Fitting an antibody to a helical site on a UPF0011 protein

A surface that mixes charges, amides and hydrocarbon poses an awkward problem: a binder must cover the oily parts without stranding polar groups away from water. The target here, a tetrapyrrole (corrin-porphyrin) methylase family protein UPF0011 from the Terrabacteria group, presented such a surface, mostly on helices.

The target sequence, possibly a single domain, was: MIQQGDVPLKGEFVILIEGAKANNEISWFDDLSINEHVDHYIQTSQMKPKQAIKKVAEERQLKTNEVYNIYHQIN

The starting antibody Fv was: VH: EVQLQQPGPVLVKPGASVRMSCKASGYFDPSAFMNWVKQSHGKSLEWIGIILPSNRETKYNQKFKGKATLTVDTSSSTAYMELNSLTSEDSAVYYCTRFSWDFDSDERKHYWGQGTSVTVSS VL: DVVLTQTPLSLPVNIGDQASISCKSTKSLVKSPEFTKLDWYLQKPGQSPQLLIYLVSNRASGVPDRFSGSGSGTDFTLKISRVEAEDLGVYYCFQTLDPNTFGSGTKLEIK

In silico complex, binder last:
């Protein structure tokens, strides 16, 4: 396992996480709230908010609409 | 189509507690938050708090921390609010309300109960 | 603690007038680009509140285009271009940034 931190300063850990087999061991976002996970992509990857929400939903295996509602209604 | 059913008026004594229900008809979306709102007679709306049914996470207006407790029973599609140590200041109509947001359309759906009138009398 | 202050508290109008209601927040309501967390509600006499405008300027389904919302950051405005009898009631701004808070309310009433 090559996980070094929850939110890396710059990108390489994100690439490695995306290339690994999902959900086997540890995900870099395990300690993040859904809001923090969405904001990560907005802030560090310059994603538009809806793109970030969709990506978070995919990574967490949640419905996109569930992530959308959580993002809007709980900080 | 969701309707929120709240009980009719209640009369309670000072110092008592009351627990009121808000039953959702139709399907109960566990990602749809339930909010509670107070409206004293002739006054503005006050938000009390919010609960997420899927994980029971809550947030409260600081004014109502210690006064109100929000819970949910997902098997019966019912949310509850308990108010403790009632005083005349707690006499009001209490609404449950539910908001949901559609990702694709950005449509906001909103549902309000008809309100439960609570009267605290000496 | 976010406080929303509405002005005026009472707004007497004639049918057909334009109406304008201000809502000011003690903190910026911007959560992220595209999401400024300010909504508007109308409570007609004897009714539960109903959503008019969400995220500053988007009309809820079924809301006539005579209602418009605008603003940014901390200052927001709801306008009604031609008041009709069915528009009378109390208008509330509502912030959903953290935690949720209603504004003080503005009663729209016949002059």
């Amino acid at each position: 396992m090559i996980q070094q931190g929850d939110v890396p300063l710059k990108g390489e850990f994100v690439i490695l996480i995306e290339g690994a087999k999902a959900n086997n061991e540890i995900s870099w976002f395990d300690d993040l709230s859904i809001n923090e996970h969405v904001d990560h992509y907005i802030q560090t990857s310059q994603m538009k908010p809806k793109q970030a929400i969709k990506k978070v939903a995919e990574e967490r295996q949640l419905k996109t609409n569930e992530v959308y509602n959580i993002y809007h209604q709980i900080n | 189509e969701v309707q929120l059913q709240q009980p009719g008026p209640v009369l309670v004594k000072p110092g008592a507690s009351v627990r009121m229900s808000c039953k959702a008809s139709g399907y109960f979306d566990p990602s749809a938050f339930m909010n509670w709102v107070k409206q004293s007679h002739g006054k503005s709306l006050e938000w009390i708090g919010i609960i997420l049914p899927s994980n029971r996470e809550t947030k409260y207006n600081q004014k109502f921390k210690g006064k109100a407790t929000l819970t949910v029973d997902t098997s019966s599609s019912t949310a509850y609010m308990e108010l403790n140590s009632l005083t005349s200041e707690d006499s009001a109509v209490y609404y449950c309300t539910r908001f949901s947001w559609d990702f694709d359309s950005d449509e906001r759906k909103h549902y309000w109960g008809q309100g439960t009138s609570v009267t605290v009398s000496s | 603690d976010v406080v929303l202050t509405q002005t005026p508290l009472s707004l007497p109008v004639n049918i057909g007038d334009q109406a304008s209601i201000s809502c000011k927040s003690t903190k910026s309501l911007v959560k992220s680009p595209e999401f400024t967390k300010l909504d508007w509600y109308l409570q007609k006499p004897g009714q539960s509140p109903q959503l008019l405008i969400y995220l500053v300027s988007n009309r809820a389904s079924g809301v006539p285009d005579r209602f418009s919302g605008s603003g940014s950051g901390t200052d927001f405005t709801l306008k009604i271009s031609r008041v009709e009898a069915e528009d009378l009631g109390v208008y509330y701004c509502f912030q959903t940034l953290d935690p949720n808070t209603f504004g003080s309310g503005t009663k729209l009433e016949i002059k």

Residues are numbered sequentially along each chain, not by an antibody convention. All structures and binding effects described here came from computation rather than measurement.

The first design carried heavy-chain F33L/D102P. F33, in CDR-H1, had rested against target I70, Q73 and I74, while D102, in CDR-H3, had grazed target N65 and Y68. The pair appeared detrimental to predicted binding and was dropped. Leucine traded target I70 for N69, and hydrogen bonds to target Y68 and H72 disappeared elsewhere. Proline may have strained the loop, but this design could not separate the edits.

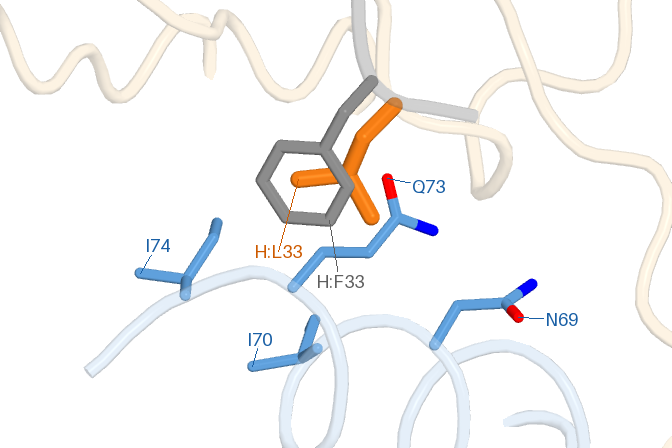
Heavy-chain F33L is shown with the old side chain gray, the new one orange, and target N69, I70, Q73 and I74 blue. In every panel, a dashed line is a polar contact in that particular model; the discussion ignores those that don't recur across predictions.

Heavy-chain F33Y, at the same ring, came with light-chain P33D, where the CDR-L1 proline had brushed target I42 and P49. I'd call the pair neutral for predicted binding, and like all neutral designs it was set aside. Tyrosine kept the ring's contacts and aspartate met target P49 and Y71, with gains and losses elsewhere perhaps cancelling.

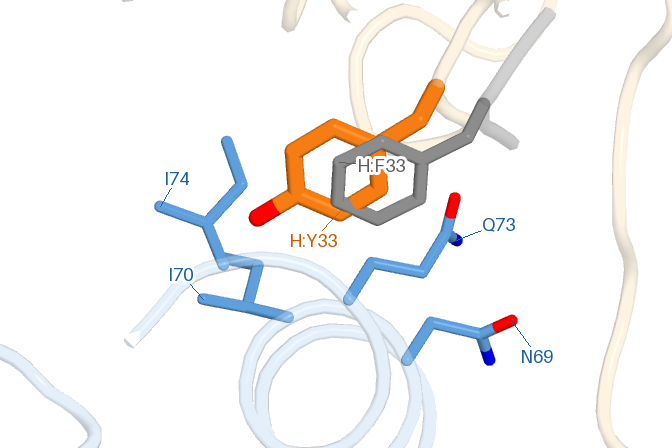
Heavy-chain F33Y is shown with target N69, I70, Q73 and I74.

Heavy-chain S31G removed a CDR-H1 side chain that had leaned on target E66. With it, the binder was predicted to hold the target about as tightly. Glycine only skimmed target E66 and N69, suggesting that the serine contact was worth little.

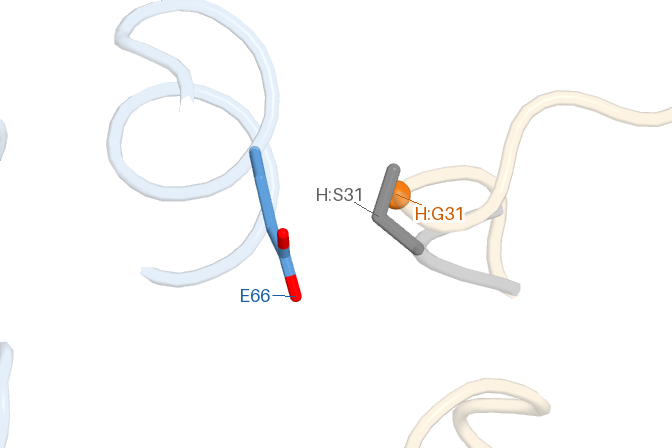
Heavy-chain S31G is shown beside target E66.

Heavy-chain F103Y added a hydroxyl to a CDR-H3 ring nestled among target K50, I53, T64, N65 and Y68. The edit appeared inconsequential for computed binding. Tyrosine retained those contacts and added a hydrogen bond to the backbone of target K50, which may merely have repaid the cost of taking the hydroxyl out of water.

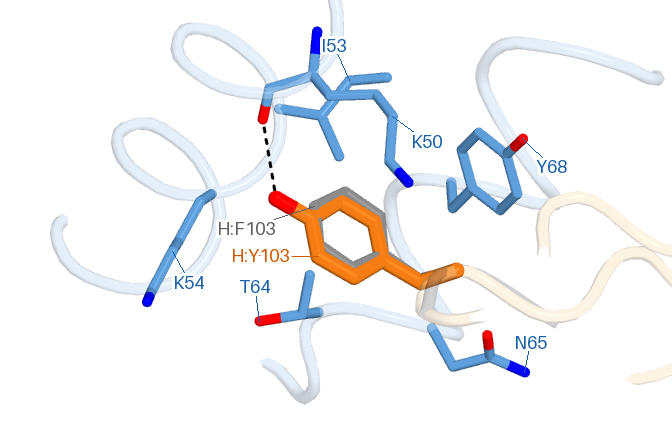
Heavy-chain F103Y is shown among target K50, I53, K54, T64, N65 and Y68.

Heavy-chain D102L replaced the aspartate at the fringe of target N65 and Y68. I'd call it neutral for modelled binding. Leucine touched the same residues just as lightly, so the charge here seemed dispensable.

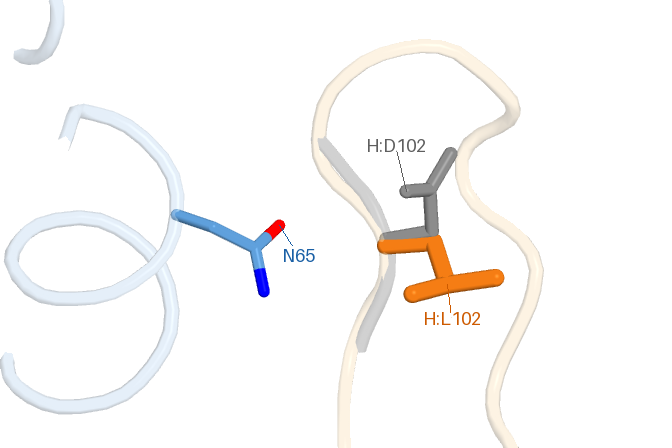
Heavy-chain D102L is shown near target N65.

Light-chain K31M changed a CDR-L1 lysine that had hydrogen-bonded to target N35, N75 and the backbone of Y71. With this edit, predicted binding stayed about as tight. Methionine lost those bonds but still lay against target Y71. Exposed hydrogen bonds often add little because water competes for them, which may have applied here.

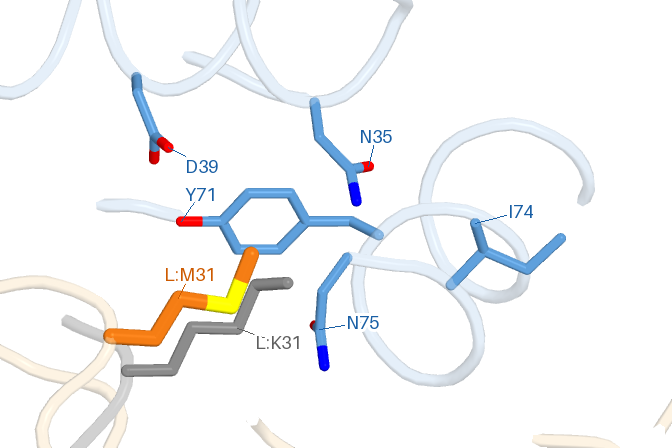
Light-chain K31M is shown with target N35, D39, Y71, I74 and N75.

Heavy-chain F103L replaced the ring lying between target K50, I53, T64, N65 and Y68 with a branched side chain. It appeared detrimental to predicted binding and was discarded. Leucine lost close contact with target I53 and N65, and its backbone no longer bonded to target K50. Since tyrosine had been tolerated, a ring's reach and flatness probably mattered more than greasiness alone.

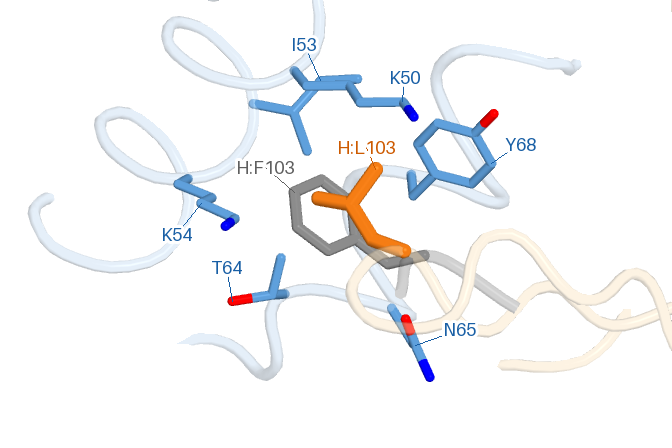
Heavy-chain F103L is shown among target K50, I53, K54, T64, N65 and Y68.

Heavy-chain S100N altered a CDR-H3 serine in glancing contact with target N69. I'd call it a predicted winner for binding, and it became the best design so far. Asparagine touched that residue just as faintly, so the contacts did not explain the gain.

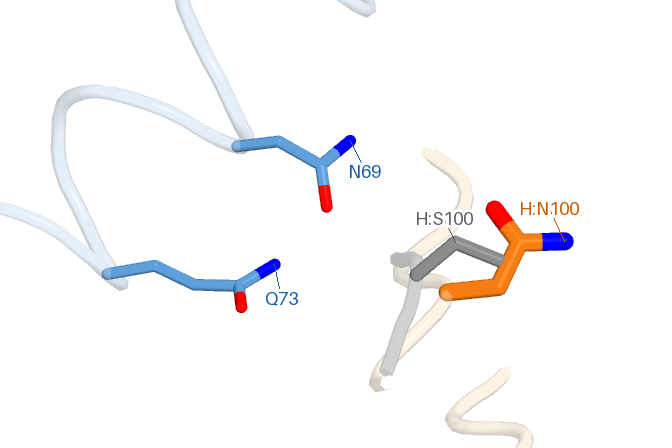
Heavy-chain S100N is shown with target N69 and Q73.

On that background, light-chain P33M replaced the proline bordering target I42 and P49. The binder was predicted to bind about as tightly. Methionine only grazed target Q43, and although neighbouring residues gained contacts, heavy-chain R108 lost its bond to target Y68. The position seemed peripheral.

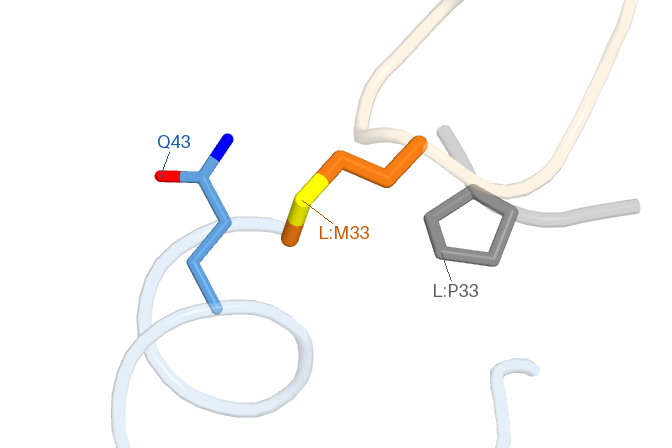
Light-chain P33M is shown near target Q43, with the old binder laid onto the new pose.

Light-chain K31L again replaced the lysine bonded to target N35, Y71 and N75. It appeared inconsequential for predicted binding. Like methionine, leucine kept only the contact with target Y71, further evidence that the amino group was optional.

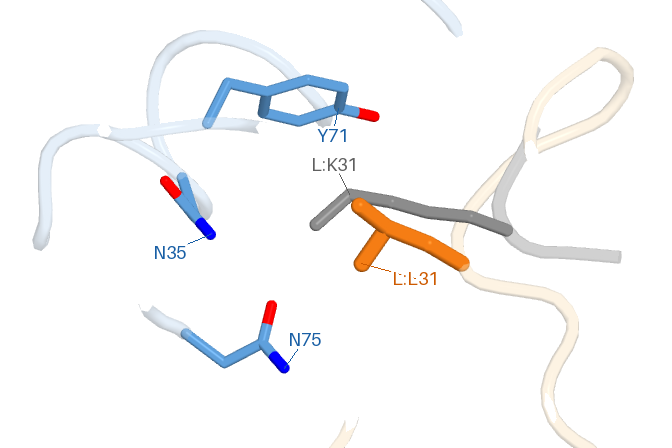
Light-chain K31L is shown with target N35, Y71 and N75.

Light-chain F35Y modified a CDR-L1 ring that had covered target P49, Y71 and H72. I'd call it a winner for computed binding, and it joined heavy-chain S100N in the best design so far. Tyrosine stayed against target P49 and H72 but left Y71, while the backbone of heavy-chain D104 gained a hydrogen bond to target K50. The hydroxyl had no evident target partner, so any benefit may have come through a shift in seating.

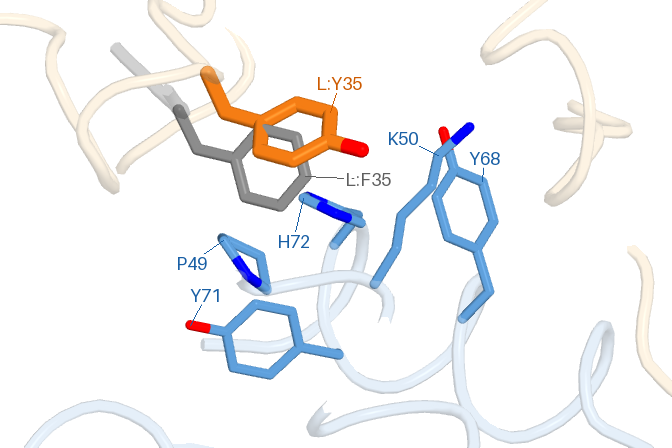
Light-chain F35Y is shown with target P49, K50, Y68, Y71 and H72.

Heavy-chain S31G/W101I came next. The serine had touched target E66, and the CDR-H3 tryptophan had lain across target Y68, H72 and Q73, with its backbone bonded to target N65 and N69. With both edits, the binder was predicted to bind more tightly, and both were carried forward. Glycine made no lasting contact, while isoleucine kept all the tryptophan's partners except target Q73. Heavy-chain N100 now bonded to target N69, light-chain Y35 reached target Y71, and the light-chain T96 backbone bonded to target N75, although heavy-chain D104 and R108 lost hydrogen bonds. Less bulk may have let the surrounding loops settle. The earlier neutrality of S31G pointed toward W101I, but that edit was never tested alone.

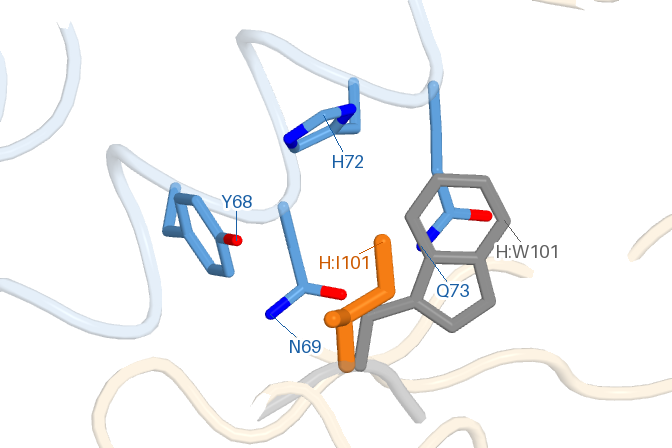
Heavy-chain W101I is shown with target Y68, N69, H72 and Q73.

Heavy-chain F103L was then made in this new setting, where the ring also reached target K54. It appeared severely detrimental to predicted binding, and phenylalanine stayed. Leucine no longer pressed against target I53, K54 or N65, and the backbone bond to target K50 vanished. Heavy-chain I101 also lost its backbone bond to target N65, suggesting that the ring helped seat the adjoining loop.

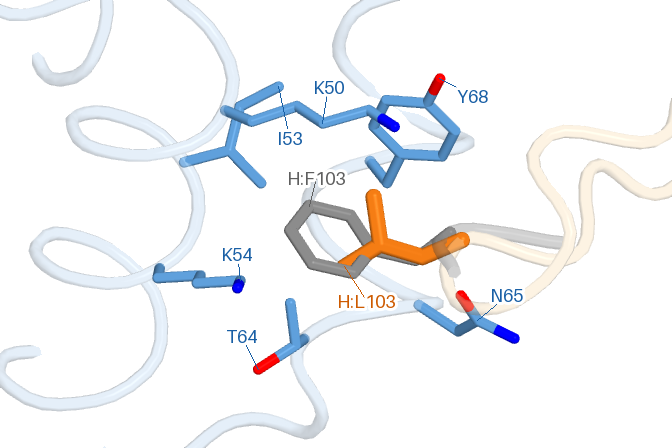
Heavy-chain F103L is shown with target K50, I53, K54, T64, N65 and Y68.

Heavy-chain N55L changed a CDR-H2 residue with no consistent target partner. I'd call it neutral for predicted binding. Leucine brushed target I70 while heavy-chain E57 slipped off target I74, so the added hydrocarbon probably buried little.

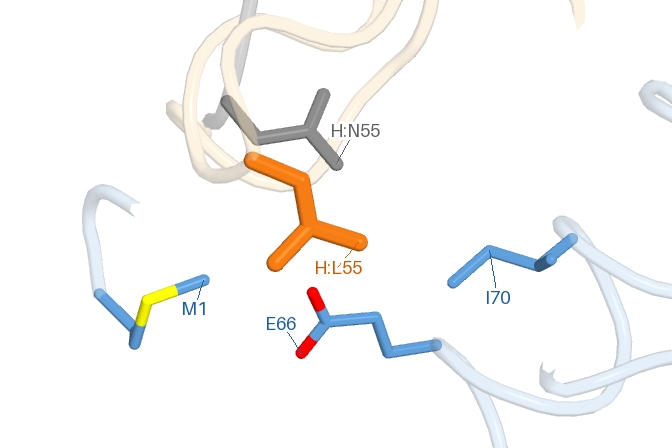
Heavy-chain N55L is shown with target M1, E66 and I70.

Heavy-chain N55L was also paired with light-chain K37L, at a CDR-L1 lysine that had hydrogen-bonded to both the side chain and backbone of target H72. With the pair, the binder was predicted to bind less tightly, and neither edit was kept. Light-chain L37 still touched the histidine but could supply neither bond, and several heavy-chain contacts rearranged. Because N55L alone had been neutral, losing the lysine was the likely cause.

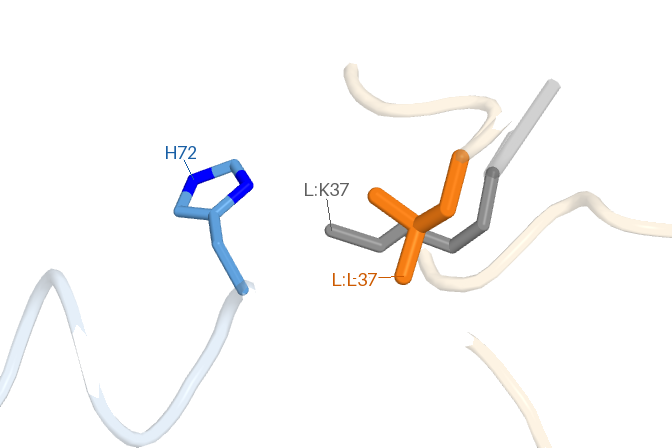
Light-chain K37L is shown beside target H72.

Heavy-chain F99V/D104E changed CDR-H3 where the phenylalanine had lain against target Q73, bonding to it through its own backbone, and the aspartate had skirted target K50. The pair appeared inconsequential for modelled binding. Valine lost the side-chain contact but kept the backbone bond, which needs no ring, and glutamate remained marginal. Neither original side chain seemed essential.

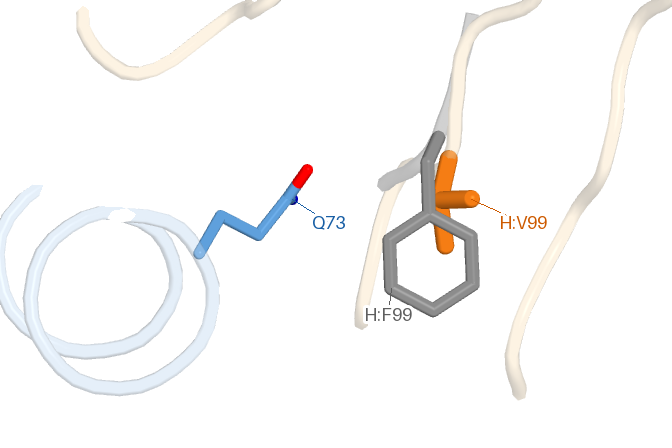
Heavy-chain F99V is shown beside target Q73.

Heavy-chain F103S came with light-chain T96L. The ring had spanned target K50, I53, K54, T64, N65 and Y68, and the CDR-L3 threonine's backbone had bonded to target N75. I'd call the pair a loser for predicted binding by a wide margin, and it was dropped. Serine bonded to target N65 and touched Y68 but lost the other partners, while leucine lost the bond to target N75. Removing the ring plausibly did much of the damage, though the light-chain edit could have contributed.

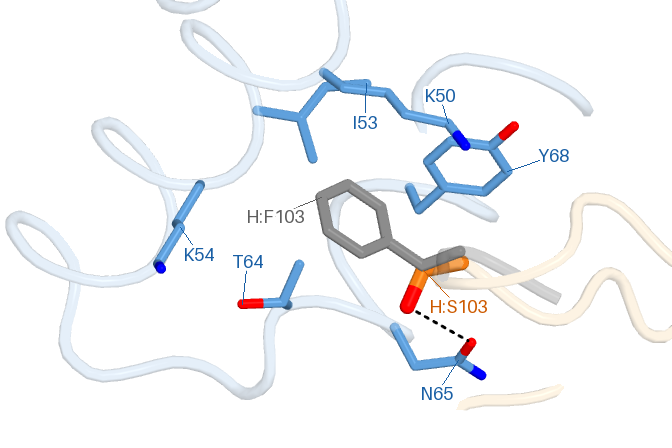
Heavy-chain F103S is shown among target K50, I53, K54, T64, N65 and Y68.

Heavy-chain F33L was made alone, at a ring now touching target N69, I70, Q73 and I74. With it, the binder was predicted to bind about as tightly, so the best design so far stood. Leucine kept all of these but I70, and heavy-chain I50 gained contact with target I74, perhaps compensating. This cast suspicion on heavy-chain D102P in the first design, although the backgrounds differed.

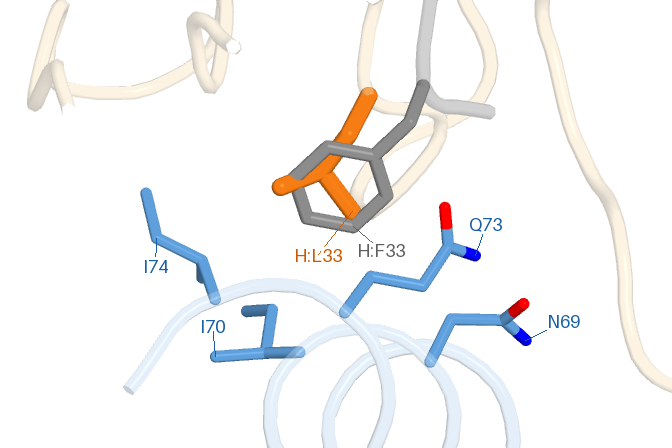
Heavy-chain F33L is shown with target N69, I70, Q73 and I74.

The best design overall combined heavy-chain S31G/S100N/W101I with light-chain F35Y. Its predicted binding was far better than that of the start, and its interface was modelled with confidence.

Its sequence was: VH: EVQLQQPGPVLVKPGASVRMSCKASGYFDPGAFMNWVKQSHGKSLEWIGIILPSNRETKYNQKFKGKATLTVDTSSSTAYMELNSLTSEDSAVYYCTRFNIDFDSDERKHYWGQGTSVTVSS VL: DVVLTQTPLSLPVNIGDQASISCKSTKSLVKSPEYTKLDWYLQKPGQSPQLLIYLVSNRASGVPDRFSGSGSGTDFTLKISRVEAEDLGVYYCFQTLDPNTFGSGTKLEIK

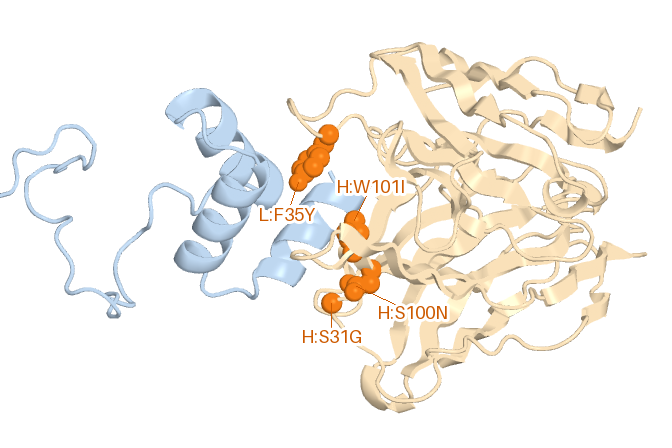
The whole final complex is shown with the target pale blue, the binder pale orange, and side chains that differ from the start as orange spheres.

Above all, the predictions favored an aromatic ring at heavy-chain 103, reaching from target K50, I53 and K54 across to T64, N65 and Y68. Beside it they favored asparagine at heavy-chain 100, facing target N69, and isoleucine at heavy-chain 101 against target Y68 and H72, the latter tested only alongside heavy-chain G31. They also favored tyrosine at light-chain 35, over target P49, Y71 and H72, and a lysine at light-chain 37 able to hydrogen-bond to target H72.

Heavy-chain 33 accepted either a ring or leucine against target Q73 and I74, and light-chain 31 accepted hydrophobic side chains against target Y71. Extra hydrocarbon at the rim brought no predicted gain. The changes to avoid were smaller, nonaromatic residues at heavy-chain 103, probably a nonpolar residue at light-chain 37, and possibly proline at heavy-chain 102.